Biochemist: The site on this Knr4/Smi1-like domain-containing protein from Amycolatopsis is mostly loops, mixing carboxylates and glycines with a few hydrophobic side chains. How can a 73-residue minibinder satisfy so many polar groups and still find something to pack against?

Target: MGLMMGEIEEIASVLRERYGHGEVVGISPDEVEEVRVRQGVEELPLEYRRFLALMGRRAGGMLVGTDIFYPAILPLKDSLDDFPVVRDLISSVPGSLVLGMHQGYQVYVVTDVGSSDPKVLMYEEDEDAPVSEWDSFTDFLRSEMAQLD

Starting binder: DDLDDEELEEALRLFERVLKVTKDREFRRLVRKYYYYVRYILEYGNYRYYIDLPREEYKEVLKEAKKVLEEAQ

Folding the sequences together gives this model.
């Protein structure tokens, strides 16, 4: 068993312990492919695919209030009319992702194309620079899990 | 709790209609904020305790949303 199966699977294991097995639910390979197509990218980052496979439908109480789960994630990249800075950023970086939107005013994006565990940026409505950033997608998830305490 | 699911579902439909007609960016932001609050309460019922809806402002936004739709007819 390699070290690379650790972080997303560890996060899922912690959440299952806390909320119950039925409250941490992934999506199917066909549903992951639908996410890839709707993001308009050739490949999703490896760690993001692992997140979707293990937690892409529900992650207990983690990220409640954020459109990051299937199917709410599907239209987000096409729904940036109220986020012109993000829309322009996404248009300028082929392969970029919109990972989620928290309560309609915070948008999480990836512009680190080609990384297996990319940096995450968060923009708020009406801000022209990121308000928060995480060095990797797994750091982002650990930060969100830590807020549950 | 005085937040009836049928009333919340009605609020969602109202907010969706308002977002199609208003161009006021500040009001649109408020409507989206409460659209997401209400949608998440309905979608994440077991976890709704993570969603602390500001009731006074919600009622004000709902009232103004109804007014905007009436004026748009």
């Amino acid at each position: 068993m390699g070290l690379m199966m650790g972080e997303i699977e560890e996060i899922a294991s912690v959440l299952r312990e806390r909320y119950g097995h039925g409250e941490v639910v992934g999506i199917s390979p066909d549903e992951v492919e639908e996410v890839r197509v709707r993001q308009g990218v050739e490949e999703l980052p490896l760690e993001y695919r692992r997140f979707l496979a293990l937690m892409g439908r529900r992650a207990g109480g983690m990220l409640v209030g954020t459109d990051i789960f299937y199917p709410a994630i599907l239209p987000l990249k096409d729904s940036l009319d109220d986020f012109p800075v993000v829309r322009d950023l996404i248009s300028s970086v082929p392969g970029s992702l919109v990972l989620g939107m928290h309560q309609g005013y915070q948008v999480y994006v990836v512009t680190d194309v080609g990384s297996s565990d990319p940096k995450v940026l968060m923009y708020e409505e009406d801000e022209d620079a990121p308000v928060s950033e995480w060095d990797s997608f797994t750091d982002f998830l650990r930060s969100e899990m830590a807020q549950l305490d | 709790d005085d937040l009836d699911d049928e009333e919340l579902e009605e609020a969602l439909r109202l907010f969706e209609r308002v977002l199609k007609v208003t161009k006021d960016r500040e009001f649109r932001r408020l409507v989206r904020k409460y659209y997401y609050y209400v949608r998440y309460i309905l979608e994440y019922g077991n976890y709704r305790y993570y969603i602390d809806l500001p009731r006074e402002e919600y009622k004000e936004v709902l009232k103004e949303a109804k007014k905007v739709l009436e004026e748009a007819q």

Structural biologist: Every structure and binding outcome here comes from computation, not measurement. Each step is compared with the reference, the best design up to that point.

Biochemist: The starting binder has no reliable pose, so Tyr37 in its second helix has no assignable partner. Would Tyr37Arg leave binding unaffected?

Structural biologist: No, binding is predicted to rise, making this the reference. Arg37 hydrogen-bonds to and packs against target Gln103. Its long, polar side chain may help settle the helix in place.

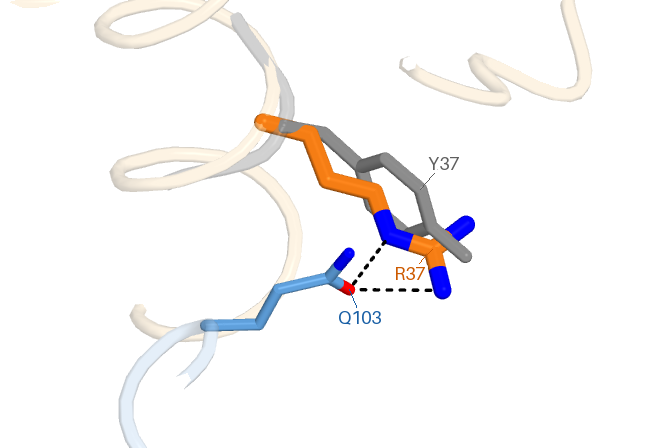
Tyr37Arg beside target Gln103, with the old side chain gray, the new one orange and target residues blue. The close-ups each come from a single predicted structure, whose polar contacts are dashed; the text goes by what most predictions agree on, which may be fewer bonds.

Biochemist: In the same helix, Tyr44 rests on target Val64. What does Tyr44Phe do to affinity?

Structural biologist: Predicted affinity rises, and the change stays. Phe44 touches both Val64 and Phe69, although binder Tyr40 loses a hydrogen bond to the backbone of target Gly65. This hydrophobic patch probably prefers a ring without a hydroxyl.

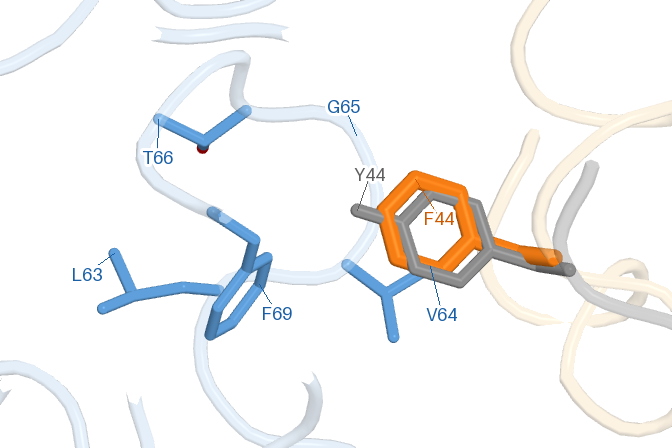
Tyr44Phe with target Val64, Gly65 and Phe69.

Biochemist: The binder's loop residue Tyr47 lies against target Tyr19, Glu23, Gly60, Gly61 and Val64, hydrogen-bonding to Glu23. Does Tyr47Leu enhance affinity?

Structural biologist: No, modelled affinity is diminished. Leu47 keeps only Tyr19 and Gly60. Binder Tyr50 gains contact with Tyr19, but apparently cannot make up for the lost ring and hydroxyl.

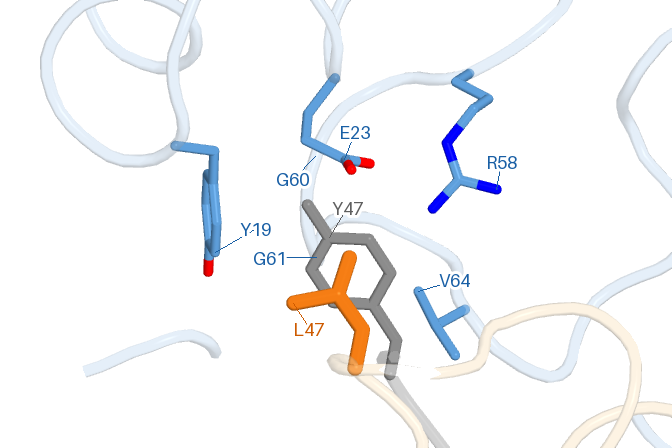
Tyr47Leu with target Tyr19, Glu23, Gly60, Gly61 and Val64.

Biochemist: Arg25, in the second helix, has no steady partner. Imagine a binder differing only by Arg25Lys. How would it compare?

Structural biologist: Its predicted affinity is roughly unchanged, so Arg25 stays. Lys25 forms a salt bridge with target Asp126, which seems to add little.

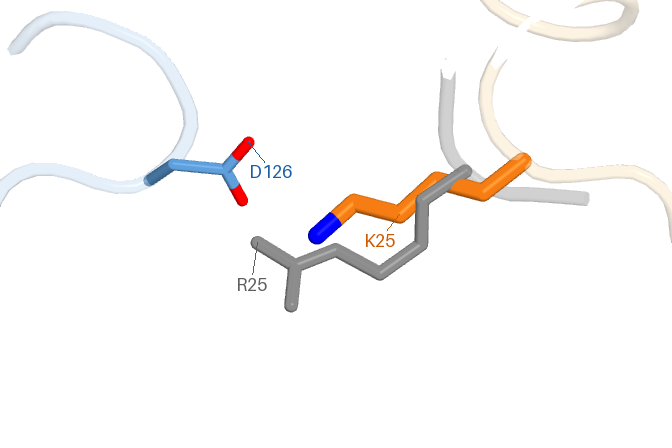
Arg25Lys near target Asp126.

Biochemist: Binder Tyr40 packs against target Gly65, Thr66, Asp67 and Gln103, hydrogen-bonding to Asp67 and the Met101 backbone. Phe44 touches Val64 and Phe69. Would Tyr40Asn with Phe44Tyr bind better or worse?

Structural biologist: Worse than the reference, by prediction. Asn40 contacts only Gly65, bonding to its backbone, and Tyr44 loses Phe69. That fits the earlier preference for Phe44, but the paired changes leave Asn40's effect open.

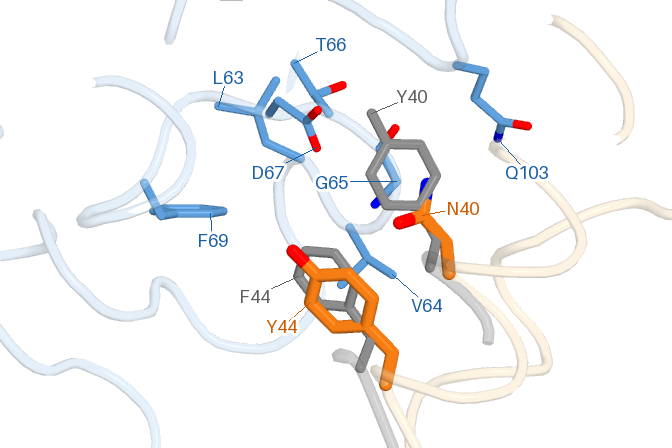
Tyr40Asn and Phe44Tyr with target Val64, Gly65, Asp67 and Phe69.

Biochemist: One helical turn before Tyr40, Tyr36 leans on target Met101, Gln103 and Gly104. Does Tyr36Ser with Tyr40Asn weaken the hold?

Structural biologist: No, the computed hold becomes firmer, and both enter the reference. Ser36 and Asn40 each hydrogen-bond to target Asp67. Ser36 also touches Gln103, and Asn40 bonds to the Gly65 backbone. Small polar groups may let the helix nestle against these loops, though neither change can be credited alone.

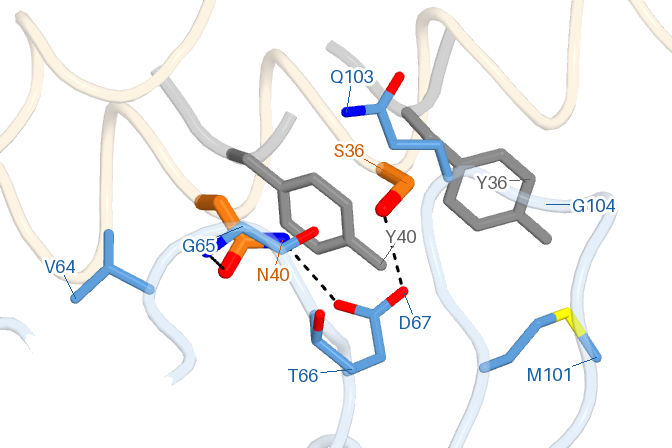
Tyr36Ser and Tyr40Asn with target Gly65, Asp67, Gln103 and Gly104.

Biochemist: Ser36 now bonds to Asp67, while Arg29 on the same helix forms salt bridges with target Glu125 and Asp126. Is binding indifferent to Arg29Lys with Ser36Ala?

Structural biologist: No, predicted binding drops sharply. Lys29 keeps the Asp126 bridge but merely touches Glu125. Ala36 has no hydroxyl for Asp67, and Asn40 loses its bond to Gly65. The polar network seems to fray, and either change could be responsible.

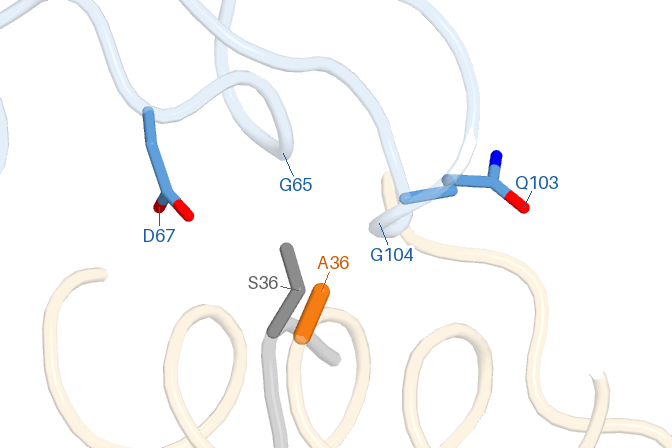
Ser36Ala with target Gly65, Asp67, Gln103 and Gly104.

Biochemist: Helix residue Tyr35 has no steady target contact, while Tyr47 still covers the patch around target Tyr19 and Glu23. How does affinity respond to Tyr35Asn with Tyr47Val?

Structural biologist: Predicted affinity rises, giving a new reference. Neither new residue steadily touches the target. Instead, binder Arg48 and Tyr49 meet Tyr19, with Arg48 bonding to its backbone. The loop seems to rearrange so that neighbours take over, though which change drives this is unresolved.

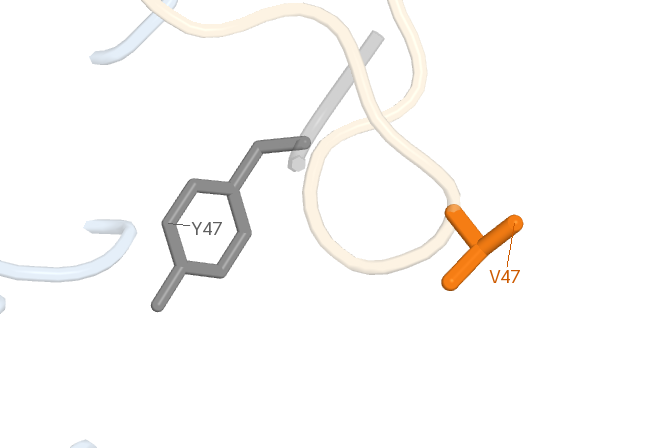
Tyr47Val, with the old binder laid onto the new pose and no target residue close enough to draw.

Biochemist: Asn40 hydrogen-bonds to Asp67 and the Gly65 backbone. Does Asn40Phe improve on that?

Structural biologist: No, expected affinity is greatly diminished, and no reliable pose remains. Tyrosine fitted here in earlier designs, so bulk alone is an incomplete explanation. Unlike asparagine or tyrosine, phenylalanine offers the loop no side-chain hydrogen bond.

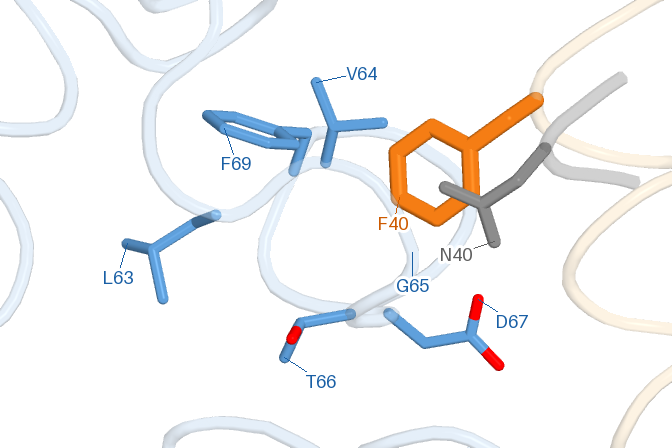
Asn40Phe with target Val64, Gly65, Thr66 and Asp67.

Biochemist: Lys33, on the same helix, only grazes target Gln103. How would a Lys33His version compare?

Structural biologist: Its predicted affinity is lower than the reference's. Yet His33 packs against Gln103 and bonds to its backbone, so the contacts do not explain the result.

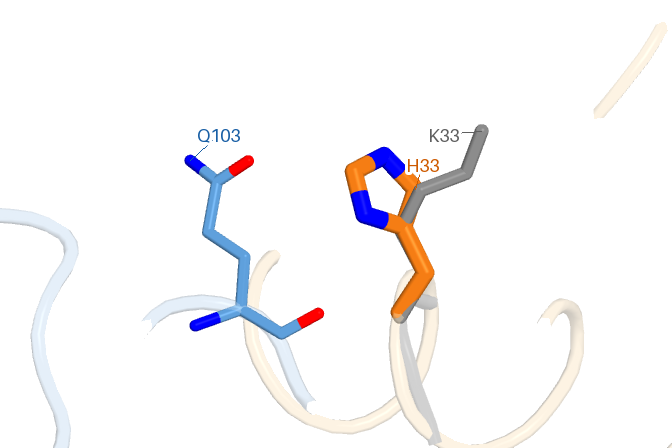
Lys33His beside target Gln103.

Biochemist: Ser36 bonds to Asp67, Arg37 bonds to Gln103, and both pack against Gln103. Is Ser36Tyr with Arg37Tyr better or worse?

Structural biologist: Far worse in the prediction, with no dependable pose. Restoring both original rings may crowd the target's loops while disrupting those hydrogen bonds.

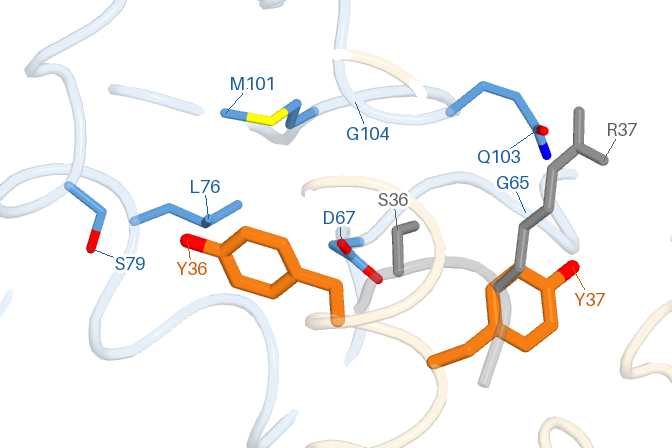
Ser36Tyr and Arg37Tyr with target Gly65, Asp67, Met101 and Gln103.

Biochemist: In the current reference Arg25 pairs with target Asp126, and Arg37 holds Gln103. Does Arg25Tyr with Arg37Tyr loosen the grip?

Structural biologist: Yes, the modelled grip is much reduced, and the pose shifts. Tyr25 hydrogen-bonds to Asp126 and Tyr37 to Gln103, but binder Arg39 loses its salt bridge to Asp67 and Asn40 its bond to Gly65. Removing positive charges probably matters on this acidic surface, though their shares cannot be separated.

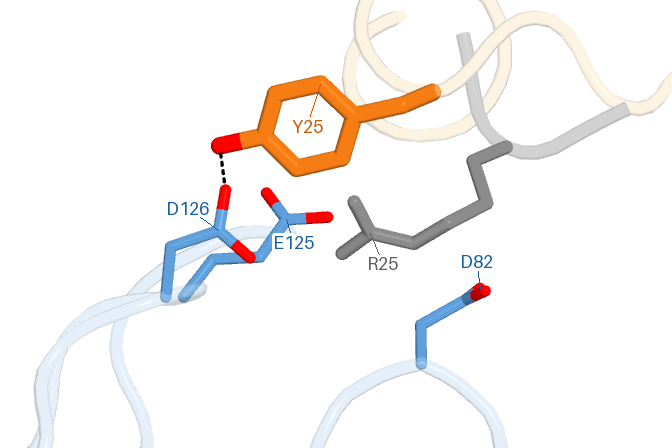
Arg25Tyr with target Asp82, Glu125 and Asp126.

Biochemist: Phe44 now sits against target Arg58, Val64 and Phe69. Would Phe44Trp leave binding as it is?

Structural biologist: No, binding is predicted to drop. Trp44 touches the same residues, but binder Glu43 loses its backbone hydrogen bond to Arg58. The larger ring may nudge its neighbour out of position.

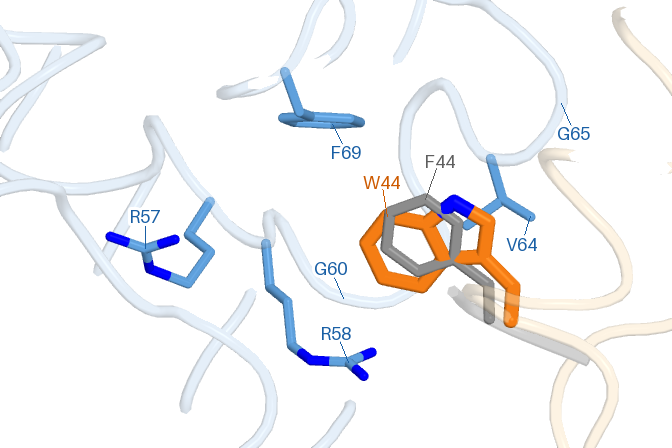
Phe44Trp with target Arg58, Val64 and Phe69.

Biochemist: Besides that backbone bond, Glu43 makes a salt bridge with Arg58. What follows from Glu43Asp?

Structural biologist: Predicted affinity falls. The backbone bond survives but the salt bridge goes, probably because aspartate is a methylene too short.

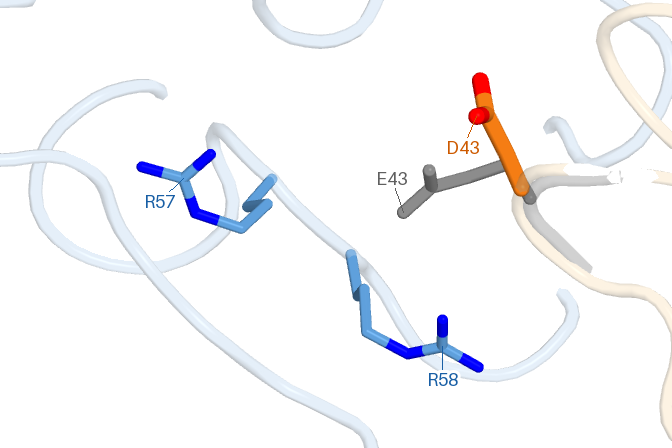
Glu43Asp with target Arg57 and Arg58.

Biochemist: A turn earlier, Arg39 pairs with target Asp67. Does Arg39Glu enhance affinity?

Structural biologist: No, computed affinity is diminished. Glu39 puts a negative charge beside Asp67, likely turning attraction into repulsion. Binder Arg48 also trades its packing on Tyr19 for a salt bridge with Glu23.

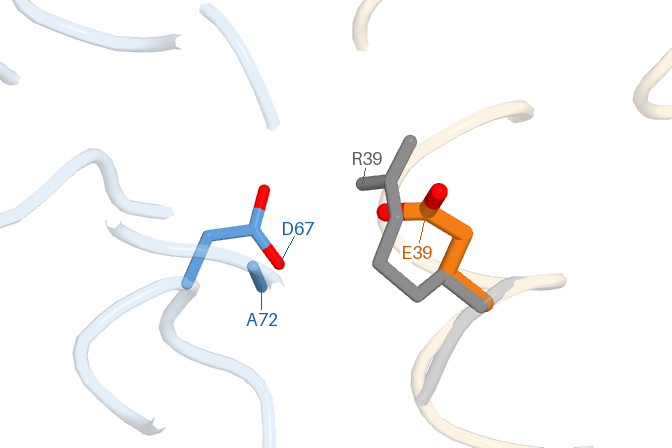
Arg39Glu with target Asp67 and Ala72.

Biochemist: Loop residue Tyr49 occupies Tyr47's former site, against target Tyr19, Glu23, Gly60, Gly61 and Val64, with a hydrogen bond to Glu23. How would Tyr49Leu compare?

Structural biologist: Predicted affinity is far lower. Leu49 touches only Val64, binder Arg48 leaves Tyr19, and Arg37 loses its bond to Gln103. The tyrosine seems to anchor the loop, its flat ring suiting the glycines and its hydroxyl the carboxylate.

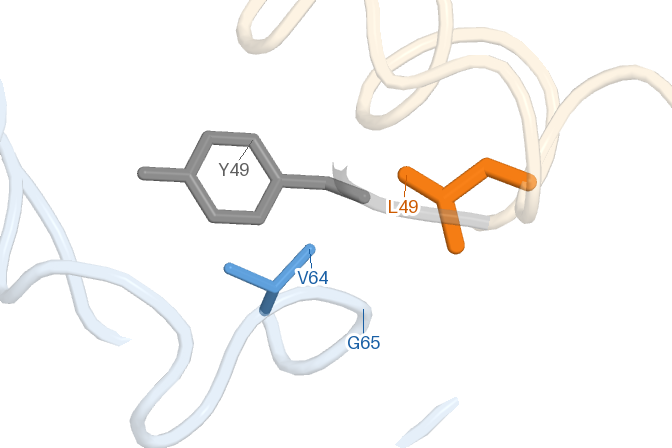
Tyr49Leu with target Val64 and Gly65, the old binder laid onto the new pose.

Biochemist: And does Tyr49Gly, removing that side chain altogether, bind better or worse than the reference?

Structural biologist: It is predicted to bind worse. Gly49 has no steady contact, and Arg48 again leaves Tyr19, consistent with a lost anchor. Why the drop is milder than with leucine is uncertain, though Arg37's bond to Gln103 survives here.

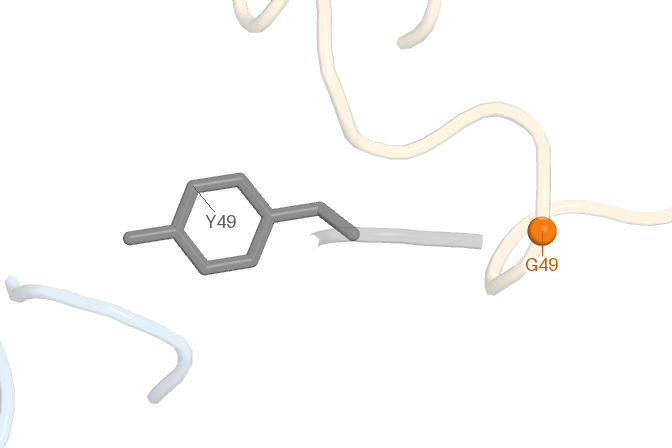
Tyr49Gly, with the old binder laid onto the new pose and no target residue close enough to draw.

Biochemist: Which design comes out best overall?

Structural biologist: The one carrying Tyr35Asn, Tyr36Ser, Tyr37Arg, Tyr40Asn, Tyr44Phe and Tyr47Val. It has a confidently modelled interface and is predicted to bind far better than the start.

Final binder: DDLDDEELEEALRLFERVLKVTKDREFRRLVRKYNSRVRNILEFGNVRYYIDLPREEYKEVLKEAKKVLEEAQ

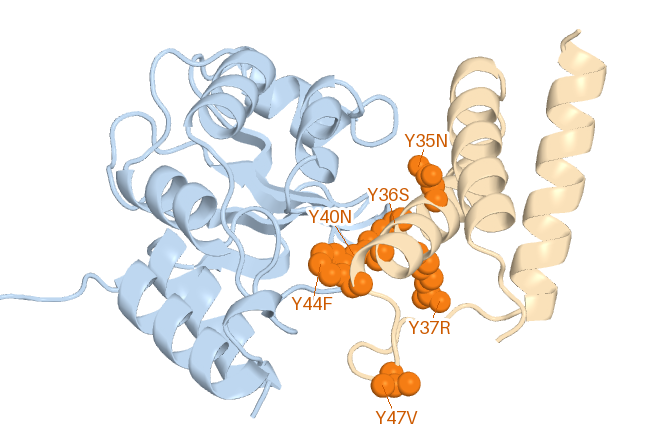
The whole final complex, with the target pale blue, the binder pale orange and side chains that differ from the start as orange spheres.

Biochemist: So what does this target want from a binder?

Structural biologist: The predictions favor a helix with a positively charged stretch, Arg25, Arg28, Arg29 and Arg32, facing target Asp82, Glu125 and Asp126. In the middle they favor small hydrogen-bonding side chains, Ser36 and Asn40 as a pair, against Asp67 and the Gly65 backbone. Beside them, Arg37 holds Gln103 and Arg39 pairs with Asp67.

Further along, they favor glutamate's reach at binder position 43 for target Arg58, and phenylalanine at 44 for Val64 and Phe69. The loop does best with a tyrosine, here Tyr49, lying over Gly60 and Gly61 and bonding to Glu23, while Arg48 holds Tyr19.

They argue against negative charge beside Asp67, phenylalanine at 40, tyrosine at 37, histidine at 33, a larger or more polar ring at 44, and leaving the Tyr19 and Glu23 patch without a tyrosine to cover it.